Interviewer: The target is UDP-N-acetylbacillosamine N-acetyltransferase from Fusobacterium perfoetens.

Target sequence: MDHDCVIADYTHISIGAHVAGTVNIGECTWIGAGAIVCNNLSICAECMIGAGALVLRNIIDSGTYIGVPAKLKE

Starting minibinder: SSSALQSALRLSRLLLKMAEKIEEIVPEEEEDDERREERMEEVAEAFGERFSDVIEDILAGRISESRFEEALEEIDDVAEEIRASLQ

The predicted pose of the binder on its target:
């Protein structure tokens, strides 16, 4: 799998999820089943990335992100 | 080999292929990173719109093997359509 990632405490990376190279994931962030986090991205703390979401941009605001591309859900 | 595992693996395969195509469609060369990200997001929105029903069916476990394989091949066709529309 991909290297140079920094994965903080209390995170969860679900079955089938793919975190590409050079990704930073903040604490208490959850990556849903089958979701893809593209390379060279940072996801801040306290995020929920929905199942099957495609993350293409840095996520700097905590919250729930779903879809293709992953976007903040209200 | 549970259905949840199968759904997750199918999502991963579909989305990874989409991500590969998005990077191929959007020129990697040297514009500033923010502009490239915006264009990648625009292309991703097109894929999301075209494949939202397939993704939903995979999540629900309602997709056949043959339909899933068709969806993978459709990614190539949609990529060509998007590439042509951006010229």
């Amino acid at each position: 799998m991909d290297h140079d990632c920094v994965i903080a405490d209390y995170t969860h990376i679900s079955i089938g999820a793919h975190v590409a190279g050079t990704v930073n994931i903040g604490e208490c962030t959850w990556i849903g089943a089958g979701a893809i986090v593209c390379n060279n991205l940072s996801i801040c703390a306290e995020c929920m990335i929905g199942a099957g979401a495609l993350v293409l941009r840095n996520i700097i605001d905590s919250g729930t992100y779903i879809g293709v591309p992953a976007k903040l859900k209200e | 080999s549970s259905s949840a595992l199968q759904s997750a693996l199918r999502l991963s395969r579909l989305l990874l292929k989409m991500a590969e195509k998005i990077e191929e469609i959007v020129p990697e060369e040297e514009e500033d990173d923010e502009r490239r990200e915006e264009r990648m997001e625009e292309v991703a929105e097109a894929f999301g719109e075209r494949f939202s029903d397939v993704i939903e069916d995979i999540l629900a476990g309602r997709i056949s093997e043959s339909r899933f394989e068709e969806a993978l091949e459709e990614i190539d066709d949609v990529a060509e359509e998007i590439r042509a529309s951006l010229q």

Designer: Every structure and outcome here is computed, not measured.

Interviewer: The first candidate changes the binder's alanine 44 to tryptophan. What happens?

Designer: It is predicted to weaken binding greatly. Ala44, in the second helix, rests against the target's Pro69, and with tryptophan the model finds no reliable placement for the binder. The large ring probably has no room, so we keep the starting design.

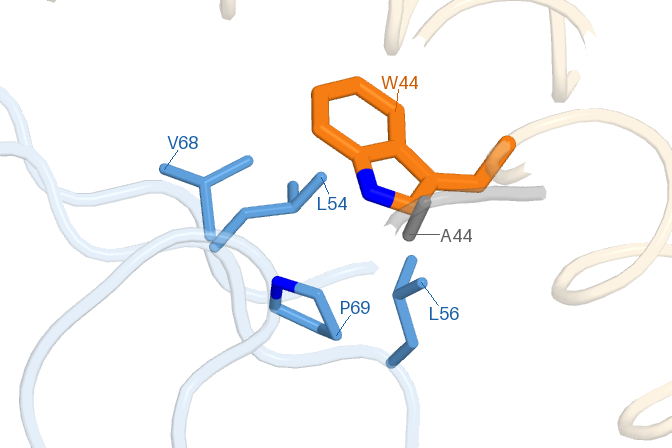
Alanine 44 to tryptophan near the target's Val68 and Pro69, with the old side chain gray, the new one orange and target residues blue. Throughout, dashed lines are the polar contacts of just the one model drawn; a bond that most other predictions lack is treated as absent in the text.

Interviewer: What about glutamate 41 to aspartate, in the same helix?

Designer: Predicted binding is about the same. The shorter acid loses contact with the target's Pro69 but keeps the salt bridge to its Arg57, which may be what matters more. Glu41 stays.

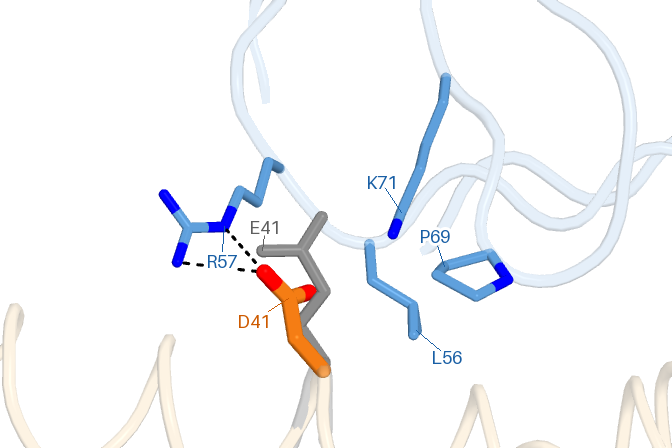
Glutamate 41 to aspartate, with the target's Arg57, Pro69 and Lys71.

Interviewer: And alanine 19 to aspartate, in the first helix?

Designer: That candidate is far less likely to bind, by the model. Ala19 only grazes the target's Cys38 and Leu54, yet aspartate leaves the binding arrangement uncertain. A charge is probably costly beside these nonpolar side chains, where it would lose water without gaining a partner.

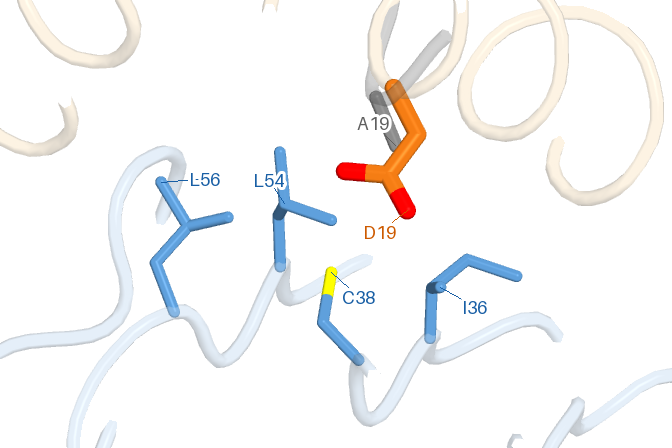
Alanine 19 to aspartate, laid onto the earlier design's pose, near the target's Cys38 and Leu54.

Interviewer: How does leucine 16 to lysine fare?

Designer: It is predicted to impair binding. Lysine lies against the target's His18 and Ile36, as leucine does, while the binder's Glu45 stops packing against the target's Lys71. I infer that leucine's branched, uncharged side chain covers Ile36 better.

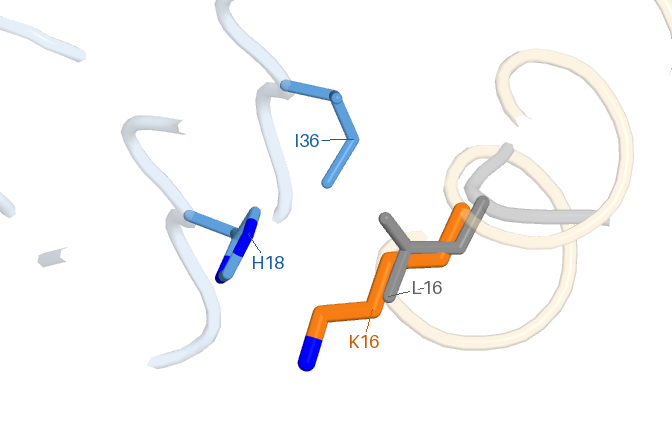
Leucine 16 to lysine, with the target's His18 and Ile36.

Interviewer: Suppose we change glutamate 45 to arginine.

Designer: The model expects little difference in binding. A salt bridge to the target's Lys71 gives way to a like charge nearby, and the binder's Ser12 gains packing against the target's Gly16. The bridge seems dispensable, perhaps because water screens these charges. With no gain, we keep glutamate.

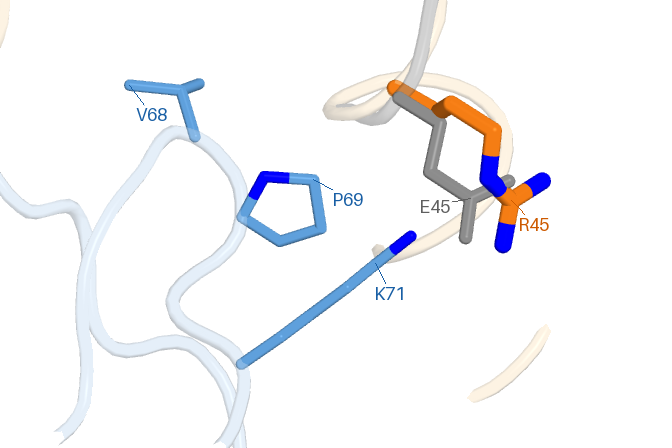
Glutamate 45 to arginine, near the target's Pro69 and Lys71.

Interviewer: And glutamate 45 to proline?

Designer: This is predicted to weaken binding. Proline keeps the contact with the target's Pro69 but loses Lys71. Elsewhere, the binder's Glu28 gains a hydrogen bond to the target's Asn40, and its Met40 meets the target's Leu56. Since arginine gives up the salt bridge harmlessly, the likelier cause is proline distorting the second helix.

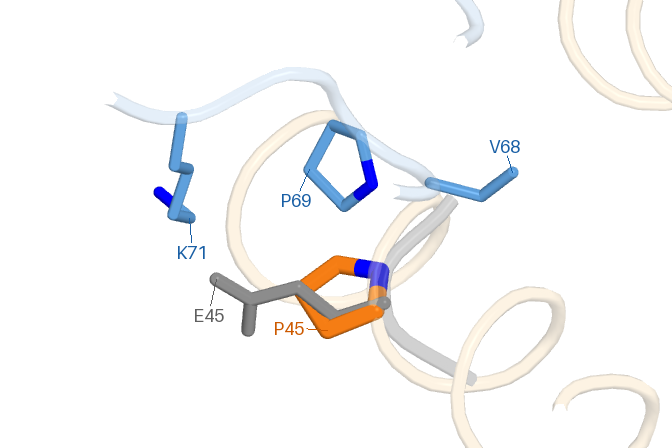
Glutamate 45 to proline, near the target's Pro69 and Lys71.

Interviewer: What does isoleucine 22 to tyrosine do?

Designer: It is predicted to impair binding severely. Ile22, in the first helix, just brushes the target's Leu54 and Leu56, and with tyrosine no dependable complex emerges. Light contact evidently need not mean spare room for a long, rigid ring.

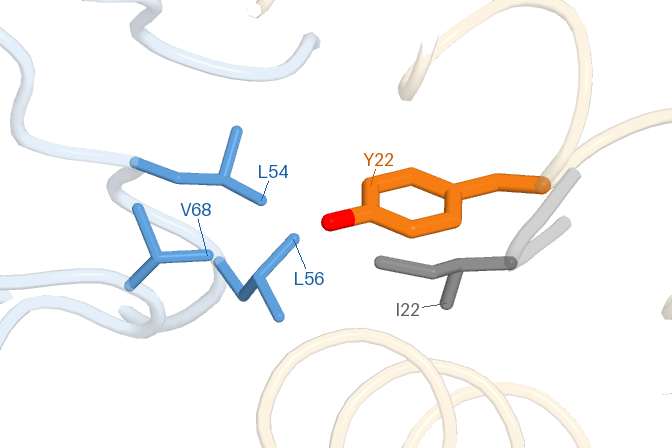
Isoleucine 22 to tyrosine, near the target's Leu54 and Leu56.

Interviewer: Take serine 12 to alanine, in that same helix.

Designer: By the model, it is less likely to bind. Ser12 hydrogen-bonds to the backbone of the target's Gly16, whereas alanine merely sits against it. A methyl group presumably offers too little in exchange. The starting design remains the running best.

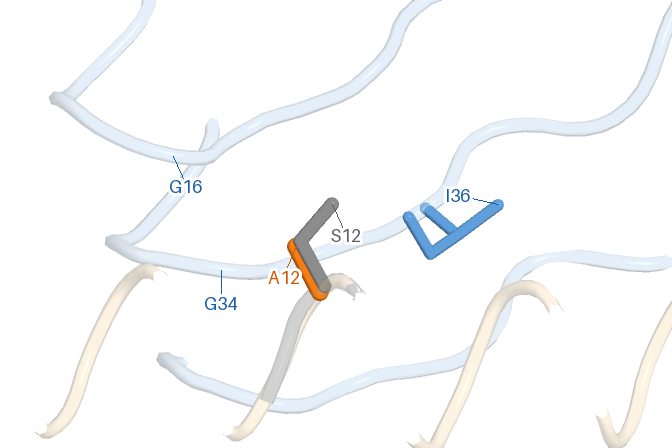
Serine 12 to alanine, beside the target's Gly16.

Interviewer: And serine 12 to arginine?

Designer: That is predicted to strengthen binding, and the candidate becomes the running best. Arginine also trades the hydrogen bond for packing against the target's Gly16, so those contacts alone don't explain why it differs from alanine. Its long side chain may cover more of the surface.

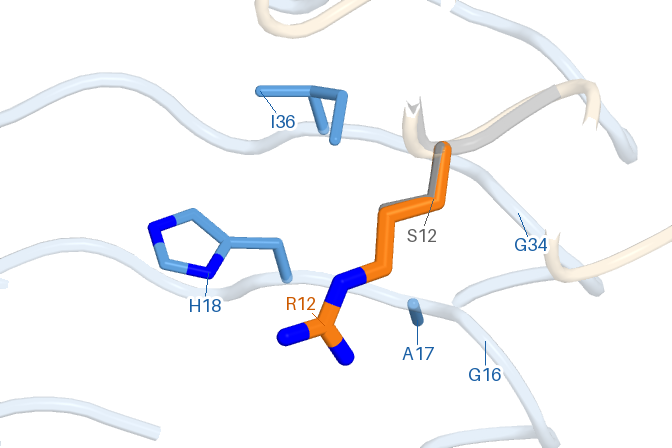
Serine 12 to arginine, with the target's Gly16, His18 and Ile36.

Interviewer: With Arg12 in place, what about glutamate 41 to aspartate?

Designer: Predicted binding again hardly moves. Here Glu41 forms salt bridges with the target's Arg57 and Lys71, while aspartate pairs only with Arg57 and packs against it. Either acid seems to serve, and glutamate stays.

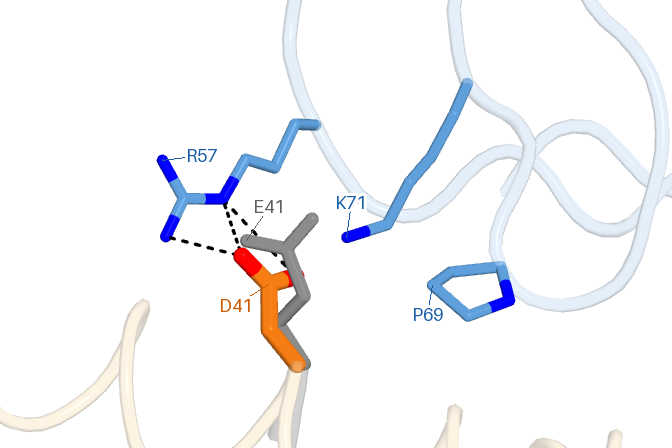
Glutamate 41 to aspartate, with the target's Arg57 and Lys71.

Interviewer: How about arginine 12 to asparagine?

Designer: Compared with the running best, it is predicted to weaken binding. Asparagine touches the target's Gly16 and restores the hydrogen bond to its backbone. That bond apparently can't replace what arginine offers, perhaps reach or positive charge, so Arg12 stays.

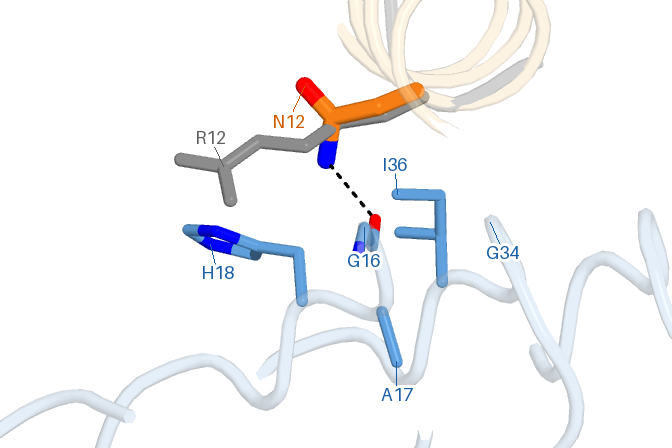
Arginine 12 to asparagine, with the target's Gly16, His18 and Ile36.

Interviewer: What comes of leucine 11 to serine?

Designer: It is predicted to improve binding. Leu11, in the first helix, lies against the target's Gly34 and Gly52. Serine gives up Gly52 but stays against Gly34 and hydrogen-bonds to its backbone, while the binder's Ala8 gains contact with the target's Ala33. Glycine leaves backbone accessible, so a small polar residue may both bond to it and let the helix settle closer. The running best now carries Ser11 and Arg12.

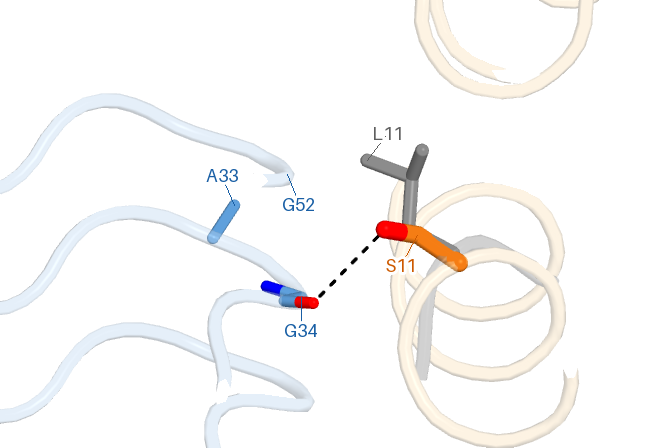
Leucine 11 to serine, with the target's Ala33, Gly34 and Gly52.

Interviewer: And serine 11 to proline?

Designer: The model makes that far less likely to bind. The hydrogen bond disappears, and proline scarcely reaches the target's Gly34. The binder's Ala8 and Arg12 lose the target's Ala33 and Ile36, respectively, and its Glu37 loses a salt bridge to the target's Arg57. Leucine manages without that hydrogen bond, so such widespread losses suggest a distorted helix. We keep serine.

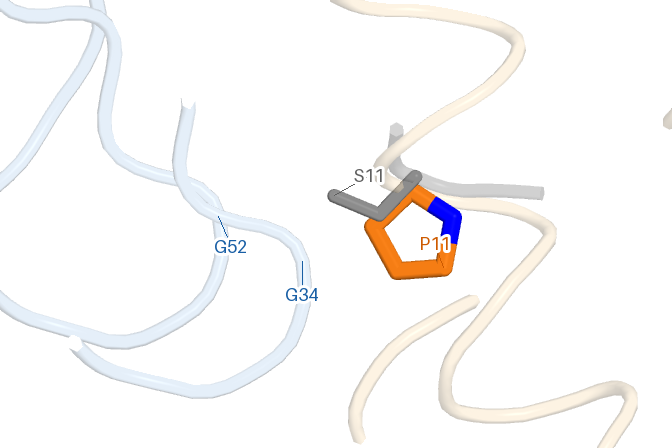
Serine 11 to proline, near the target's Gly34 and Gly52.

Interviewer: What about arginine 67 to glutamate, in the third helix?

Designer: Predicted binding is essentially unchanged. Neither residue makes lasting contact with the target, which probably explains why reversing the charge matters so little. The substitution isn't kept.

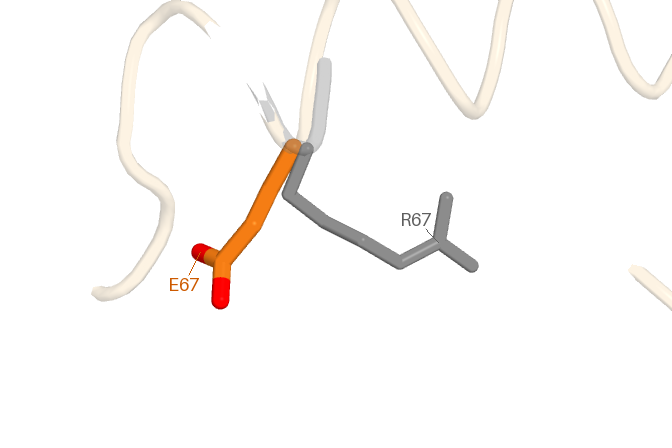
Arginine 67 to glutamate, with no target residue close enough to be drawn.

Interviewer: How does isoleucine 55 to phenylalanine do, in the second helix?

Designer: It is predicted to impair binding. Ile55 only skims the target's Gly52 and Val68, while phenylalanine presses against Val68. The binder's Leu15 and Leu59 also gain contact with the target's Ala35 and Gly52, respectively. Added contacts don't account for the decline, though the ring might strain the packing between the binder's helices.

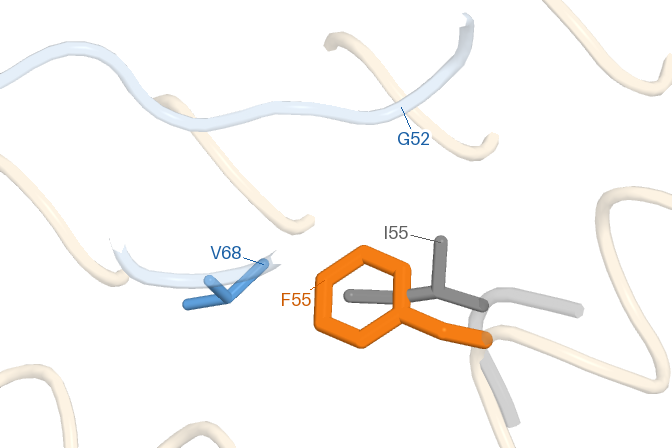
Isoleucine 55 to phenylalanine, near the target's Gly52 and Val68.

Interviewer: And leucine 9 to asparagine, in the first helix?

Designer: The model sees about the same binding. Both residues have only glancing contact with the target's Gly16, so this position seems peripheral. Leu9 stays.

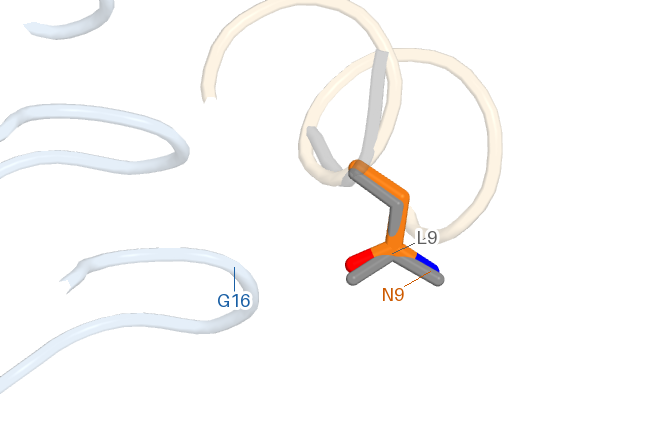
Leucine 9 to asparagine, near the target's Gly16.

Interviewer: Which design comes out best overall?

Designer: The one combining serine 12 to arginine with leucine 11 to serine. It is predicted to bind far better than the starting design, and the model is confident in its interface.

Final sequence: SSSALQSALRSRRLLLKMAEKIEEIVPEEEEDDERREERMEEVAEAFGERFSDVIEDILAGRISESRFEEALEEIDDVAEEIRASLQ

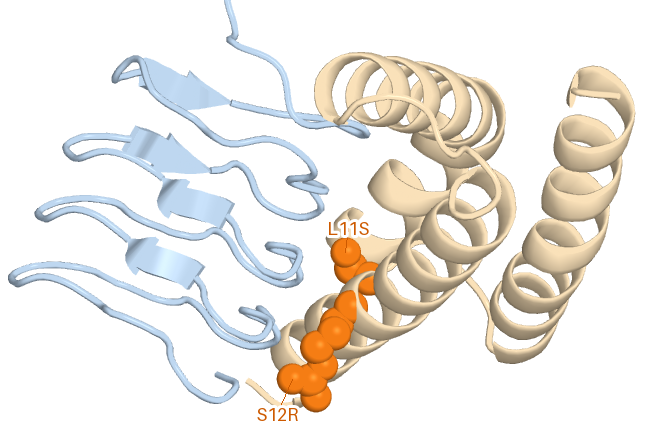
The whole final complex, with the target pale blue, the binder pale orange and the side chains that differ from the start as orange spheres.

Interviewer: So what does this target want from a binder?

Designer: The predictions favor two helices laid against its loops. On the first, they favor a small hydrogen-bonding serine at 11 against the target's Gly34 backbone, and a long arginine at 12, which in the final design spans the target's Gly16, His18 and Ile36. Nonpolar residues surround that pair: Leu5 and Ala8 meet the target's Ile15, and Leu15 and Leu16 cover its Ile36, though of these only Leu16 is tested.

On the second helix, Glu37 and Glu41 pair with the target's Arg57, and either acid appears to suit position 41. A small Ala44 fits against the target's Pro69, and Leu59 rests on its Ala51. The salt bridge from Glu45 to the target's Lys71 looks optional.

The predictions argue against aromatic rings at binder positions 22, 44 and 55, lysine at 16 or aspartate at 19 beside nonpolar target residues, and helix-breaking proline at 11 or 45.